Scientist: What is the target here, and what does the binder start from?

Colleague: The target is the leucine-rich repeat-containing N-terminal plant-type domain-containing protein from Brassica, possibly just one domain of it. Leucine-rich repeats stack into a curved solenoid, a shape that many plant proteins use for recognition. The binder is a nanobody, a single antibody domain that makes contact mainly through three loops, CDR1 to CDR3. Residues are numbered sequentially along each chain.

Target sequence: MSYNDFERGVPPEISNCSNLEYLFIIKYNLIGNIPSSLGMLKKVRRINPSDNLLSGNIPDELGNCNSLETFTSGQNQLQGKIPPALGKLKKIQWLELFVNKLSSEILISVWQIQSLTLIIVYNNTLTGEQPVEVTELKHLERLMMFDNRFHGEIPMGLGVNRSLVAVDLIVNSFTGEIRLNLSHGQS
Starting nanobody: QVQLQESGGGLVQAGGSLRLSCAASGNVFEINIMGWYRQAPGKERELVASINLGGRTKYADSVKGRFTISRDNAKNTVYLQMNSLKPEDTAVYYCAASRFAAFDLVLRYRSLWDYWGQGTQVTVSS

Predicted structure:
């Protein structure tokens, strides 16, 4: 066996670093799955394995990262659905999963995460409708969902959300698409 | 939060070179993308060059082949090597940084650049 037989993945043993707060592994040509053992990282605040060749599903166990504030895994080959178990994350503010192969609906438990300020999921194959609960995300500032397969009507209350400064829903199957202007909050 | 400090500006003859530096300090683990904007008198601020944590770069067409952006992640510093300078390159150059990882999105929307330096003047005489 040569070195070429080793998997160049995220090592599951990184979960042994129990005090880890930041996991940044960007553009290392990593392959394979995001390991479910990352759910053991109770102090991790930011996870970013973007710009790799990571594949497979996002593991449900990430919902156990109780301190997680940002999950960024853009420009990978992740597939499957955004796990509804992420709804357990009480501190998560940023969900950035752009340019992957994610599919299915974003389930209601994700739409109900009150701490979210930013959802960036463009360039996937996500489907489904936007539930009215999206209008109840009082801290949501940016919602970037373009280049997907979302459908249905955009909830009427989305335009009255005062925290929202950017929405992009283009290149989907929405009926009656609504363009929202960037709003300026008070400084 | 994050502070950005530019250096290396000045006066140079056409055809000459300058190297700009921008050091980030503070909560630097927030930074994903860094770049340089410039603003000539009477013109709008424009993106010149950008680089993400992994070293992926993008340049404005007007500087491609003459300018090179690079990044030292250990020092949290970004550099702009400016060669074959033209009088049209005269501007205030601003270092900027974004917390967002979405490179193509950040390049499209100036509002996604969270932190800005004070600017450094570059003047190219003919």
């Amino acid at each position: 066996m040569s070195y070429n037989d080793f998997e160049r993945g995220v090592p599951p043993e990184i979960s042994n670093c129990s005090n880890l707060e930041y996991l940044f592994i960007i553009k290392y040509n990593l392959i394979g799955n995001i390991p479910s053992s990352l759910g053991m990282l109770k102090k991790v605040r930011r996870i970013n394995p973007s710009d790799n060749l990571l594949s497979g599903n996002i593991p449900d166990e990430l919902g156990n990262c109780n301190s997680l504030e940002t999950f960024t895994s853009g420009q990978n080959q992740l597939q499957g659905k955004i796990p509804p178990a992420l709804g357990k994350l009480k501190k998560i503010q940023w969900l950035e999963l752009f340019v992957n192969k994610l599919s299915s609906e974003i389930l209601i438990s994700v739409w109900q995460i009150q701490s979210l300020t930013l959802i960036i999921v463009y360039n996937n194959t996500l489907t489904g409708e936007q539930p009215v609960e999206v209008t109840e995300l009082k801290h949501l500032e940016r919602l970037m969902m373009f280049d997907n397969r979302f459908h249905g009507e955009i909830p009427m209350g989305l335009g009255v959300n005062r925290s929202l400064v950017a929405v992009d829903l283009i290149v989907n199957s929405f009926t009656g698409e609504i363009r929202l202007n960037l709003s300026h909050g008070q400084s | 939060q994050v502070q950005l400090q530019e250096s290396g500006g000045g006066l140079v003859q056409a055809g000459g070179s300058l190297r700009l530096s921008c050091a980030a300090s503070g909560n630097v683990f927030e930074i994903n993308i860094m770049g340089w904007y410039r603003q000539a008198p009477g013109k709008e601020r424009e993106l010149v060059a950008s680089i993400n944590l992994g070293g992926r770069t993008k340049y404005a067409d007007s500087v491609k082949g003459r300018f090179t952006i690079s990044r030292d992640n250990a020092k949290n510093t970004v550099y702009l090597q400016m060669n074959s300078l033209k009088p049209e390159d005269t501007a205030v150059y601003y270092c900027a940084a974004s917390r967002f990882a979405a490179f193509d999105l950040v390049l499209r929307y100036r509002s996604l650049w969270d932190y800005w330096g004070q600017g450094t003047q570059v003047t190219v005489s003919s």

Scientist: Which part of the target does the nanobody face?

Colleague: A row of neighbouring strands and the loops beside them. The strands offer aromatic and greasy residues: Tyr22, Phe24, Trp94, Leu118, Ile120 and Met144, with Arg142 among them. The loops add Ile26, Phe98, Tyr122 and Phe146, plus charged Lys27, Asp51 and Asp147. In the starting model, CDR1 sits over Tyr22 and Phe24, CDR2 over Ile26, Asp51 and Gln75, and CDR3 over the rest.

Scientist: How firm is the evidence?

Colleague: Structures and outcomes alike are computed, estimated from predicted interfaces; no binding has been measured. Each mutant is compared with the incumbent, the best design so far, and replaces it only if predicted to be better.

Scientist: Take A102S, in CDR3. Ala102 lies against the target's Phe98 and Tyr122. What happens with serine?

Colleague: The mutation is predicted to be beneficial, so this mutant becomes the incumbent. Ser102 keeps both aromatic neighbours and adds a hydrogen bond to Tyr122, a likely reason for the gain: serine is nearly as small as alanine but polar. Elsewhere in the model, the binder's Arg56 moves onto Lys27 and forms a salt bridge with Asp51, while Phe29 loses Phe24 but gains a backbone hydrogen bond to Arg46.

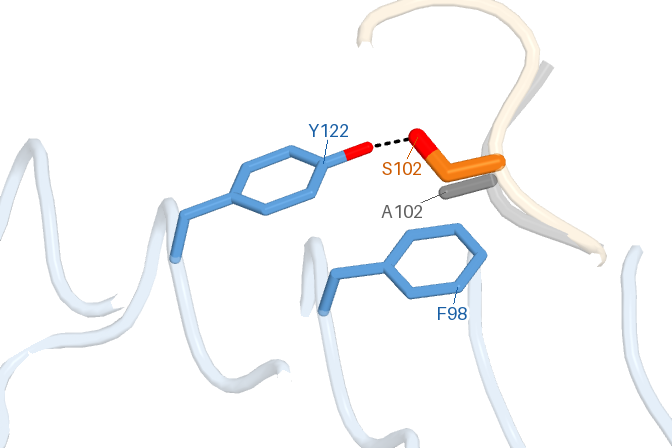
Close-up of A102S, with the old side chain in gray, the new one in orange and the target's Phe98 and Tyr122 in blue. Only one of the repeated predictions is pictured each time, with dashes for its possible hydrogen bonds; a bond that most other predictions lack is treated as absent in the text.

Scientist: Next is G54Y, in CDR2. Gly54 only grazes the target's Ile26 and Lys27. What does tyrosine do there?

Colleague: It is predicted to be strongly deleterious, and the incumbent stays. The model cannot place Tyr54 with any confidence, so there are no new contacts to describe. Perhaps the bulky ring has no room where glycine had no side chain at all.

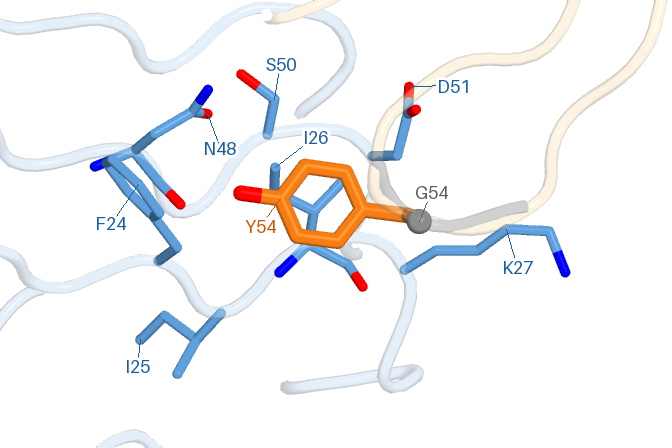
G54Y laid onto the earlier design's pose, near the target's Ile26, Lys27 and Asp51.

Scientist: Then F29I, in CDR1. Phe29 rests on Tyr22, and its backbone hydrogen-bonds to Arg46. What does isoleucine change?

Colleague: This mutant takes over as the incumbent, since the mutation is predicted to be beneficial. Ile29 touches both Tyr22 and Phe24 and keeps the backbone bond to Arg46. A smaller, still greasy side chain may simply suit this aromatic pair better.

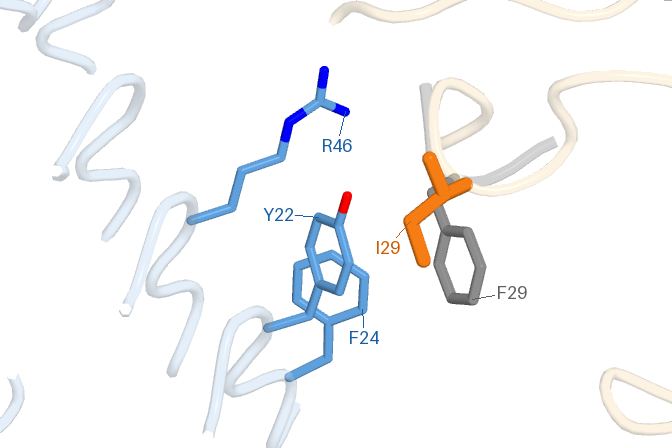
Close-up of F29I with the target's Tyr22, Phe24 and Arg46.

Scientist: What about Y109F, in CDR3? Tyr109 has no steady contact with the target.

Colleague: Predicted to be neutral, so the incumbent is kept. Phe109 does no more than brush Asn181. Losing a hydroxyl that wasn't engaged would be expected to matter little.

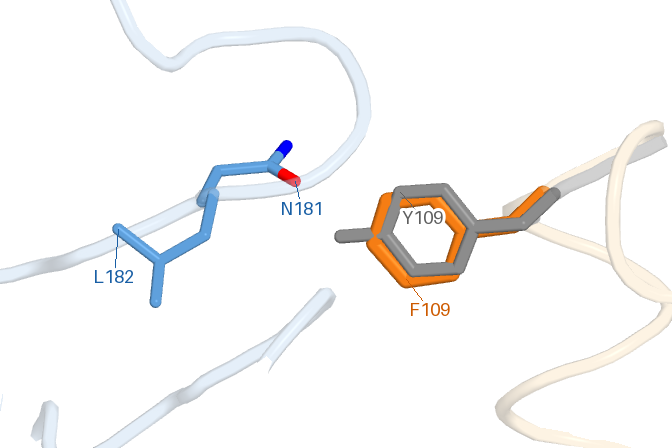
Close-up of Y109F with the target's Asn181 and Leu182.

Scientist: R56L returns to CDR2. In the incumbent, Arg56 lies along Lys27 and forms a salt bridge with Asp51. How does leucine fare?

Colleague: The mutation is predicted to be strongly deleterious; the incumbent stands. Leu56 still touches Lys27, but the salt bridge is gone and the modelled pose shifts. Leucine has no charge to offer Asp51, which probably accounts for much of the loss.

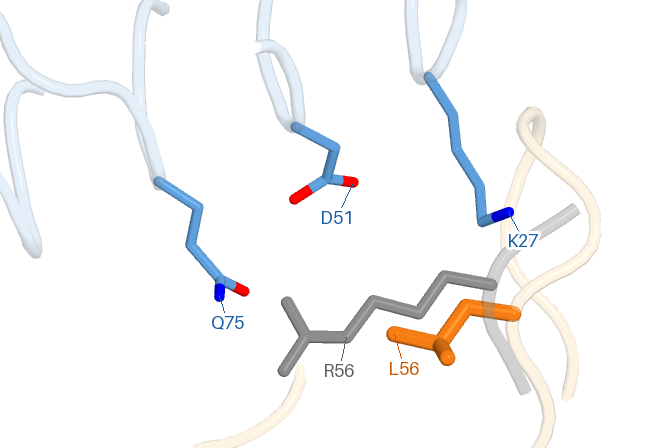
Close-up of R56L with the target's Lys27, Asp51 and Gln75.

Scientist: Now a double mutant, G54K with R56G. Gly54 grazes Ile26 and Lys27, and Arg56 holds the salt bridge to Asp51. Does moving the positive charge two residues along work?

Colleague: Together they are predicted to be strongly deleterious, so nothing is carried forward. Neither Lys54 nor Gly56 is placed confidently. The pair removes the charge at 56 and puts a long side chain at 54, close to the target's own Lys27. Either could hurt, and this mutant can't separate them.

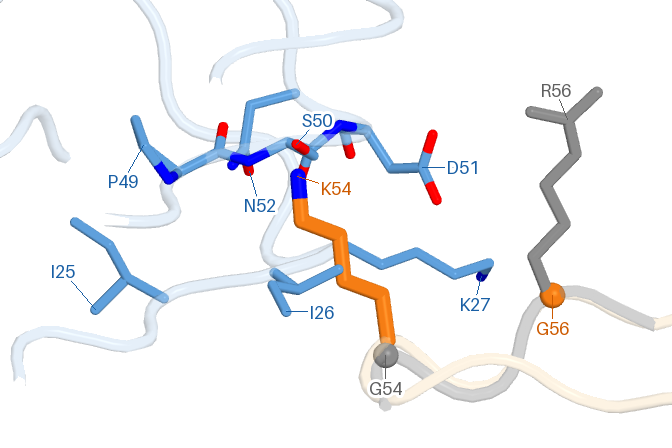
G54K and R56G laid onto the earlier design's pose, near the target's Ile26, Lys27 and Asp51.

Scientist: L105M is in CDR3. Leu105 sits among Ile120, Tyr122 and Phe146. What does methionine do?

Colleague: The incumbent survives again: L105M is predicted to be strongly deleterious. Met105 touches Tyr122, Met144 and Phe146 but loses Ile120. Both side chains are greasy and similar in size, so these contacts don't really explain so large a drop.

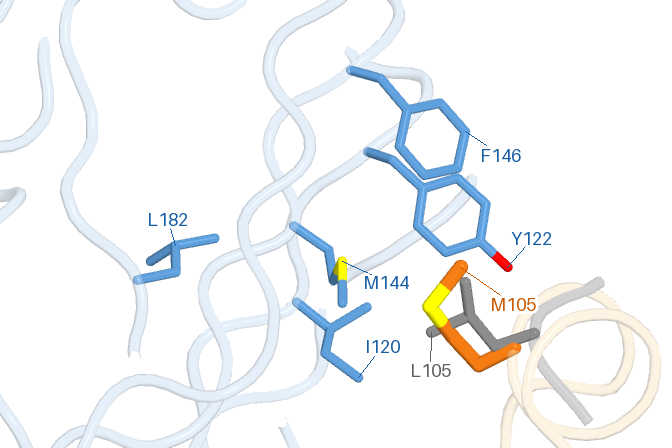
Close-up of L105M with the target's Ile120, Tyr122, Met144 and Phe146.

Scientist: Another double mutant: I29V with L53T. Ile29 touches Tyr22 and Phe24 and has its backbone bond to Arg46; Leu53, in CDR2, touches Phe24 and Ile26.

Colleague: The pair is predicted to be deleterious, and the incumbent holds. Val29 keeps the two aromatics but loses the backbone bond, while Thr53 keeps only Ile26. Both new side chains are smaller, and threonine is more polar, so greasy contact probably shrinks. Which mutation costs more is unknown.

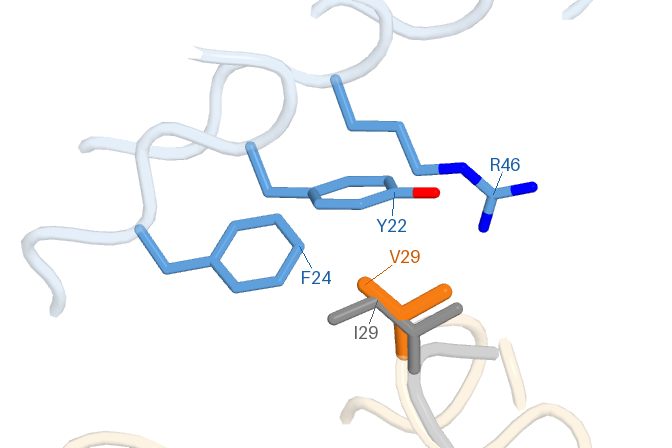
Close-up of I29V with the target's Tyr22, Phe24 and Arg46.

Scientist: R99M swaps a charged CDR3 residue for a neutral one. Arg99 lies against Trp94. What is the effect?

Colleague: Strongly deleterious, by prediction, so the incumbent remains. Met99 still lies against Trp94, so the listed contacts don't account for the fall. One possibility is that arginine's positive charge favors the electron-rich tryptophan ring, which methionine can't match.

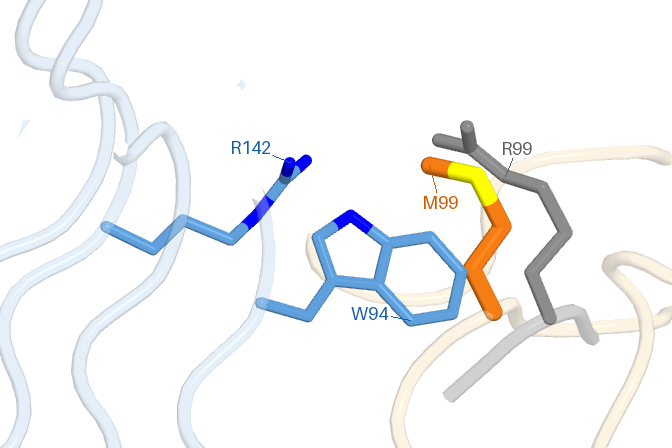
Close-up of R99M with the target's Trp94 and Arg142.

Scientist: Back in CDR1, I29W puts a large ring where Ile29 meets Tyr22, Phe24 and, through its backbone, Arg46. Does the extra surface count?

Colleague: I29W is predicted to be deleterious, leaving the incumbent in place. Trp29 makes only glancing contact with all three residues, and the backbone bond is lost. The side chain is probably too large to settle here.

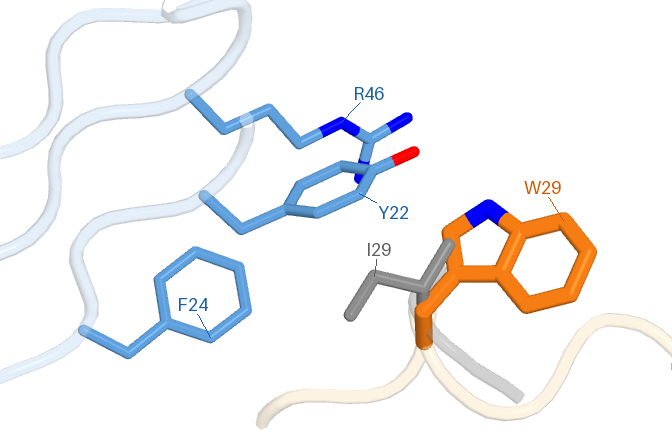
Close-up of I29W with the target's Tyr22, Phe24 and Arg46.

Scientist: I29F comes with Y109S. Ile29 has the contacts we just described, and Tyr109 still has no steady one. What does the pair do?

Colleague: The incumbent stays, as the double mutant is predicted to be deleterious. Phe29 touches both aromatics but lacks the backbone bond to Arg46; Ser109 touches nothing steadily. The result agrees with the earlier preference for isoleucine over phenylalanine, though the pair doesn't isolate either mutation.

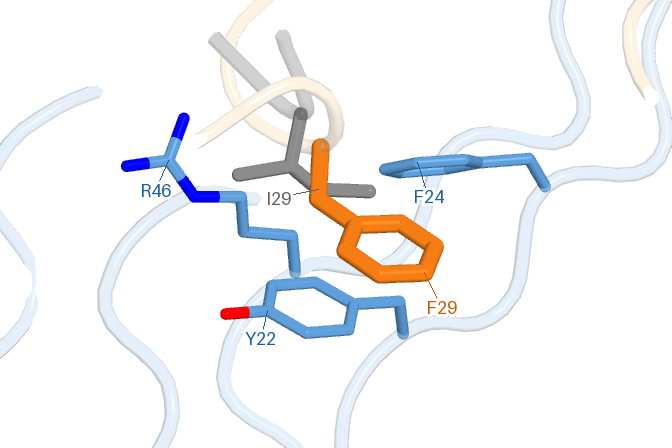
Close-up of I29F with the target's Tyr22, Phe24 and Arg46.

Scientist: R56H offers a different side chain at the salt bridge to Asp51, again beside Lys27. Is histidine enough?

Colleague: No. It is predicted to be strongly deleterious, and the incumbent is unchanged. His56 still meets Lys27 but makes no salt bridge. Histidine is shorter than arginine and often uncharged, so it is a weak stand-in.

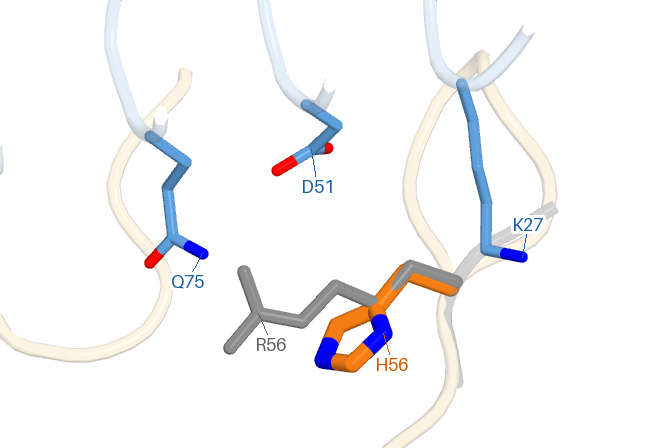
Close-up of R56H with the target's Lys27, Asp51 and Gln75.

Scientist: G54F places a ring without a hydroxyl where Gly54 grazes Ile26 and Lys27. What is predicted?

Colleague: A strongly deleterious effect, with the incumbent retained. As with tyrosine, the model finds no dependable position for Phe54. Bulk is the likely problem, since a greasier ring does not rescue it.

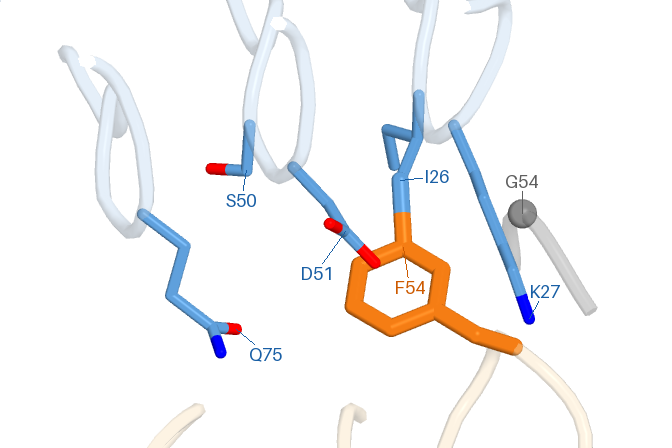
G54F near the target's Ile26, Lys27, Asp51 and Gln75.

Scientist: I29D swaps the greasy Ile29, with its contacts to Tyr22, Phe24 and Arg46, for a negative charge. What follows?

Colleague: The mutation is predicted to be deleterious, so isoleucine stays in the incumbent. Asp29 gains a hydrogen bond to Tyr22 and keeps the backbone bond to Arg46, but loses Phe24. A charged group is probably a poor neighbour for that greasy ring, and the new bond doesn't make up for it.

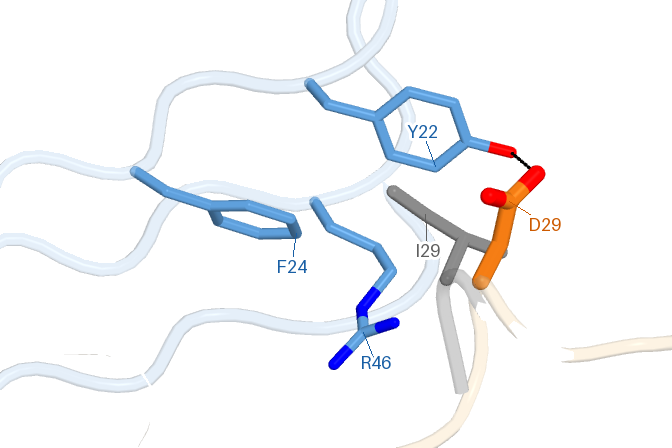
Close-up of I29D with the target's Tyr22, Phe24 and Arg46.

Scientist: And Y109N, where Tyr109 has no steady contact?

Colleague: Predicted to be neutral, with no change of incumbent. Asn109 has no steady contact either, which fits a position that takes little part in the interface.

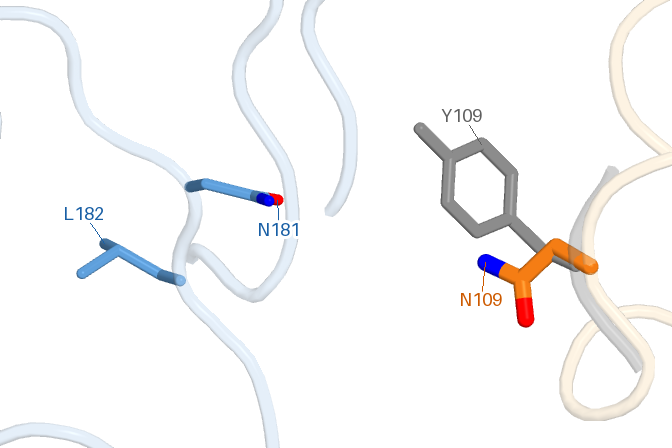
Close-up of Y109N with the target's Asn181 and Leu182.

Scientist: D104R is paired with L112W, both in CDR3. Asp104 touches and hydrogen-bonds to Tyr122, and Leu112 lies on Arg142. What does the pair do?

Colleague: Together they are predicted to be beneficial, and this double mutant becomes the incumbent. Arg104 reaches Tyr122 and Phe146, hydrogen-bonds to Asn123 and forms a salt bridge with Asp147. Trp112 covers Ile120, Arg142 and Met144. Replacing a negative charge with a positive one near Asp147, and adding a broad ring over greasy residues, both look favorable, but their shares can't be separated.

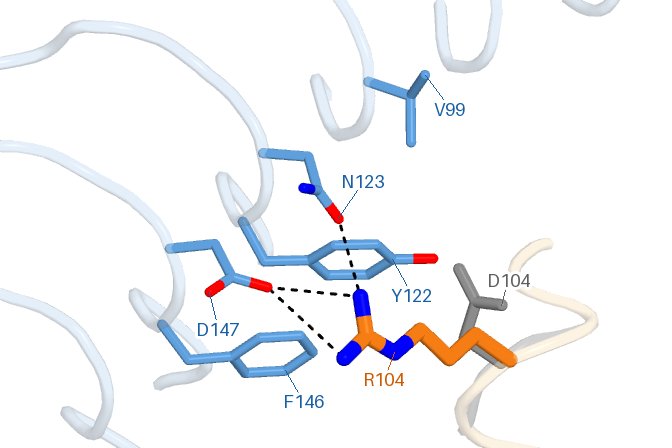
Close-up of D104R with the target's Tyr122, Asn123, Phe146 and Asp147.

Scientist: Which design is the overall best, then?

Colleague: That last incumbent, carrying A102S, F29I, D104R and L112W. It is predicted to be far better than the start, with a confidently modelled interface.

Final nanobody: QVQLQESGGGLVQAGGSLRLSCAASGNVIEINIMGWYRQAPGKERELVASINLGGRTKYADSVKGRFTISRDNAKNTVYLQMNSLKPEDTAVYYCAASRFASFRLVLRYRSWWDYWGQGTQVTVSS

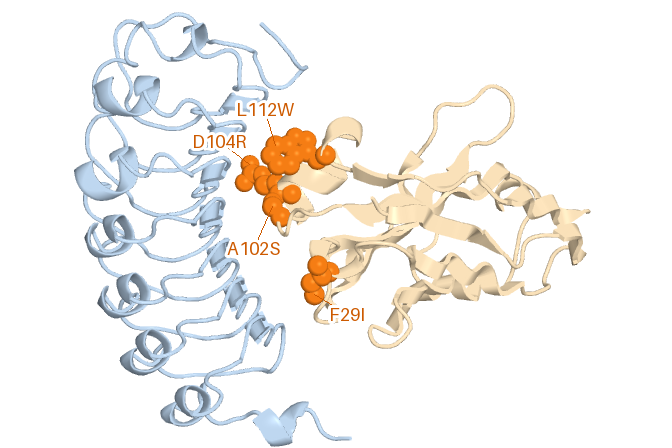
The whole final complex, with the target in pale blue, the binder in pale orange and the side chains that differ from the start as orange spheres.

Scientist: What does this target want from a binder?

Colleague: The predictions favor a greasy CDR3 centre flanked by well-placed positive charges. Leu105 sits at that centre, and even methionine is predicted to be costly there. Phe100 and Ala101 add contacts with Trp94, Leu118 and Phe98, but neither was varied. At 102, a small polar serine is favored over alanine beside Tyr122.

For charge, keep arginine at 56 to pair with Asp51: leucine and histidine both do badly. Arginine is also favored over methionine at 99, for reasons the contacts leave open. Arg104 facing Asp147 and Trp112 over Ile120 and Met144 look promising, but only as a pair.

In CDR1, position 29 favors a mid-sized greasy side chain. Isoleucine beats phenylalanine, tryptophan and aspartate in these predictions, although the return to phenylalanine came with a second mutation, as did the valine mutant. In CDR2, keep Gly54: both aromatic rings fail there, and lysine fails alongside the loss of Arg56. Leu53 touches Ile26, but its own importance is unresolved. Position 109 tolerates phenylalanine or asparagine, so changes there are expected to gain little.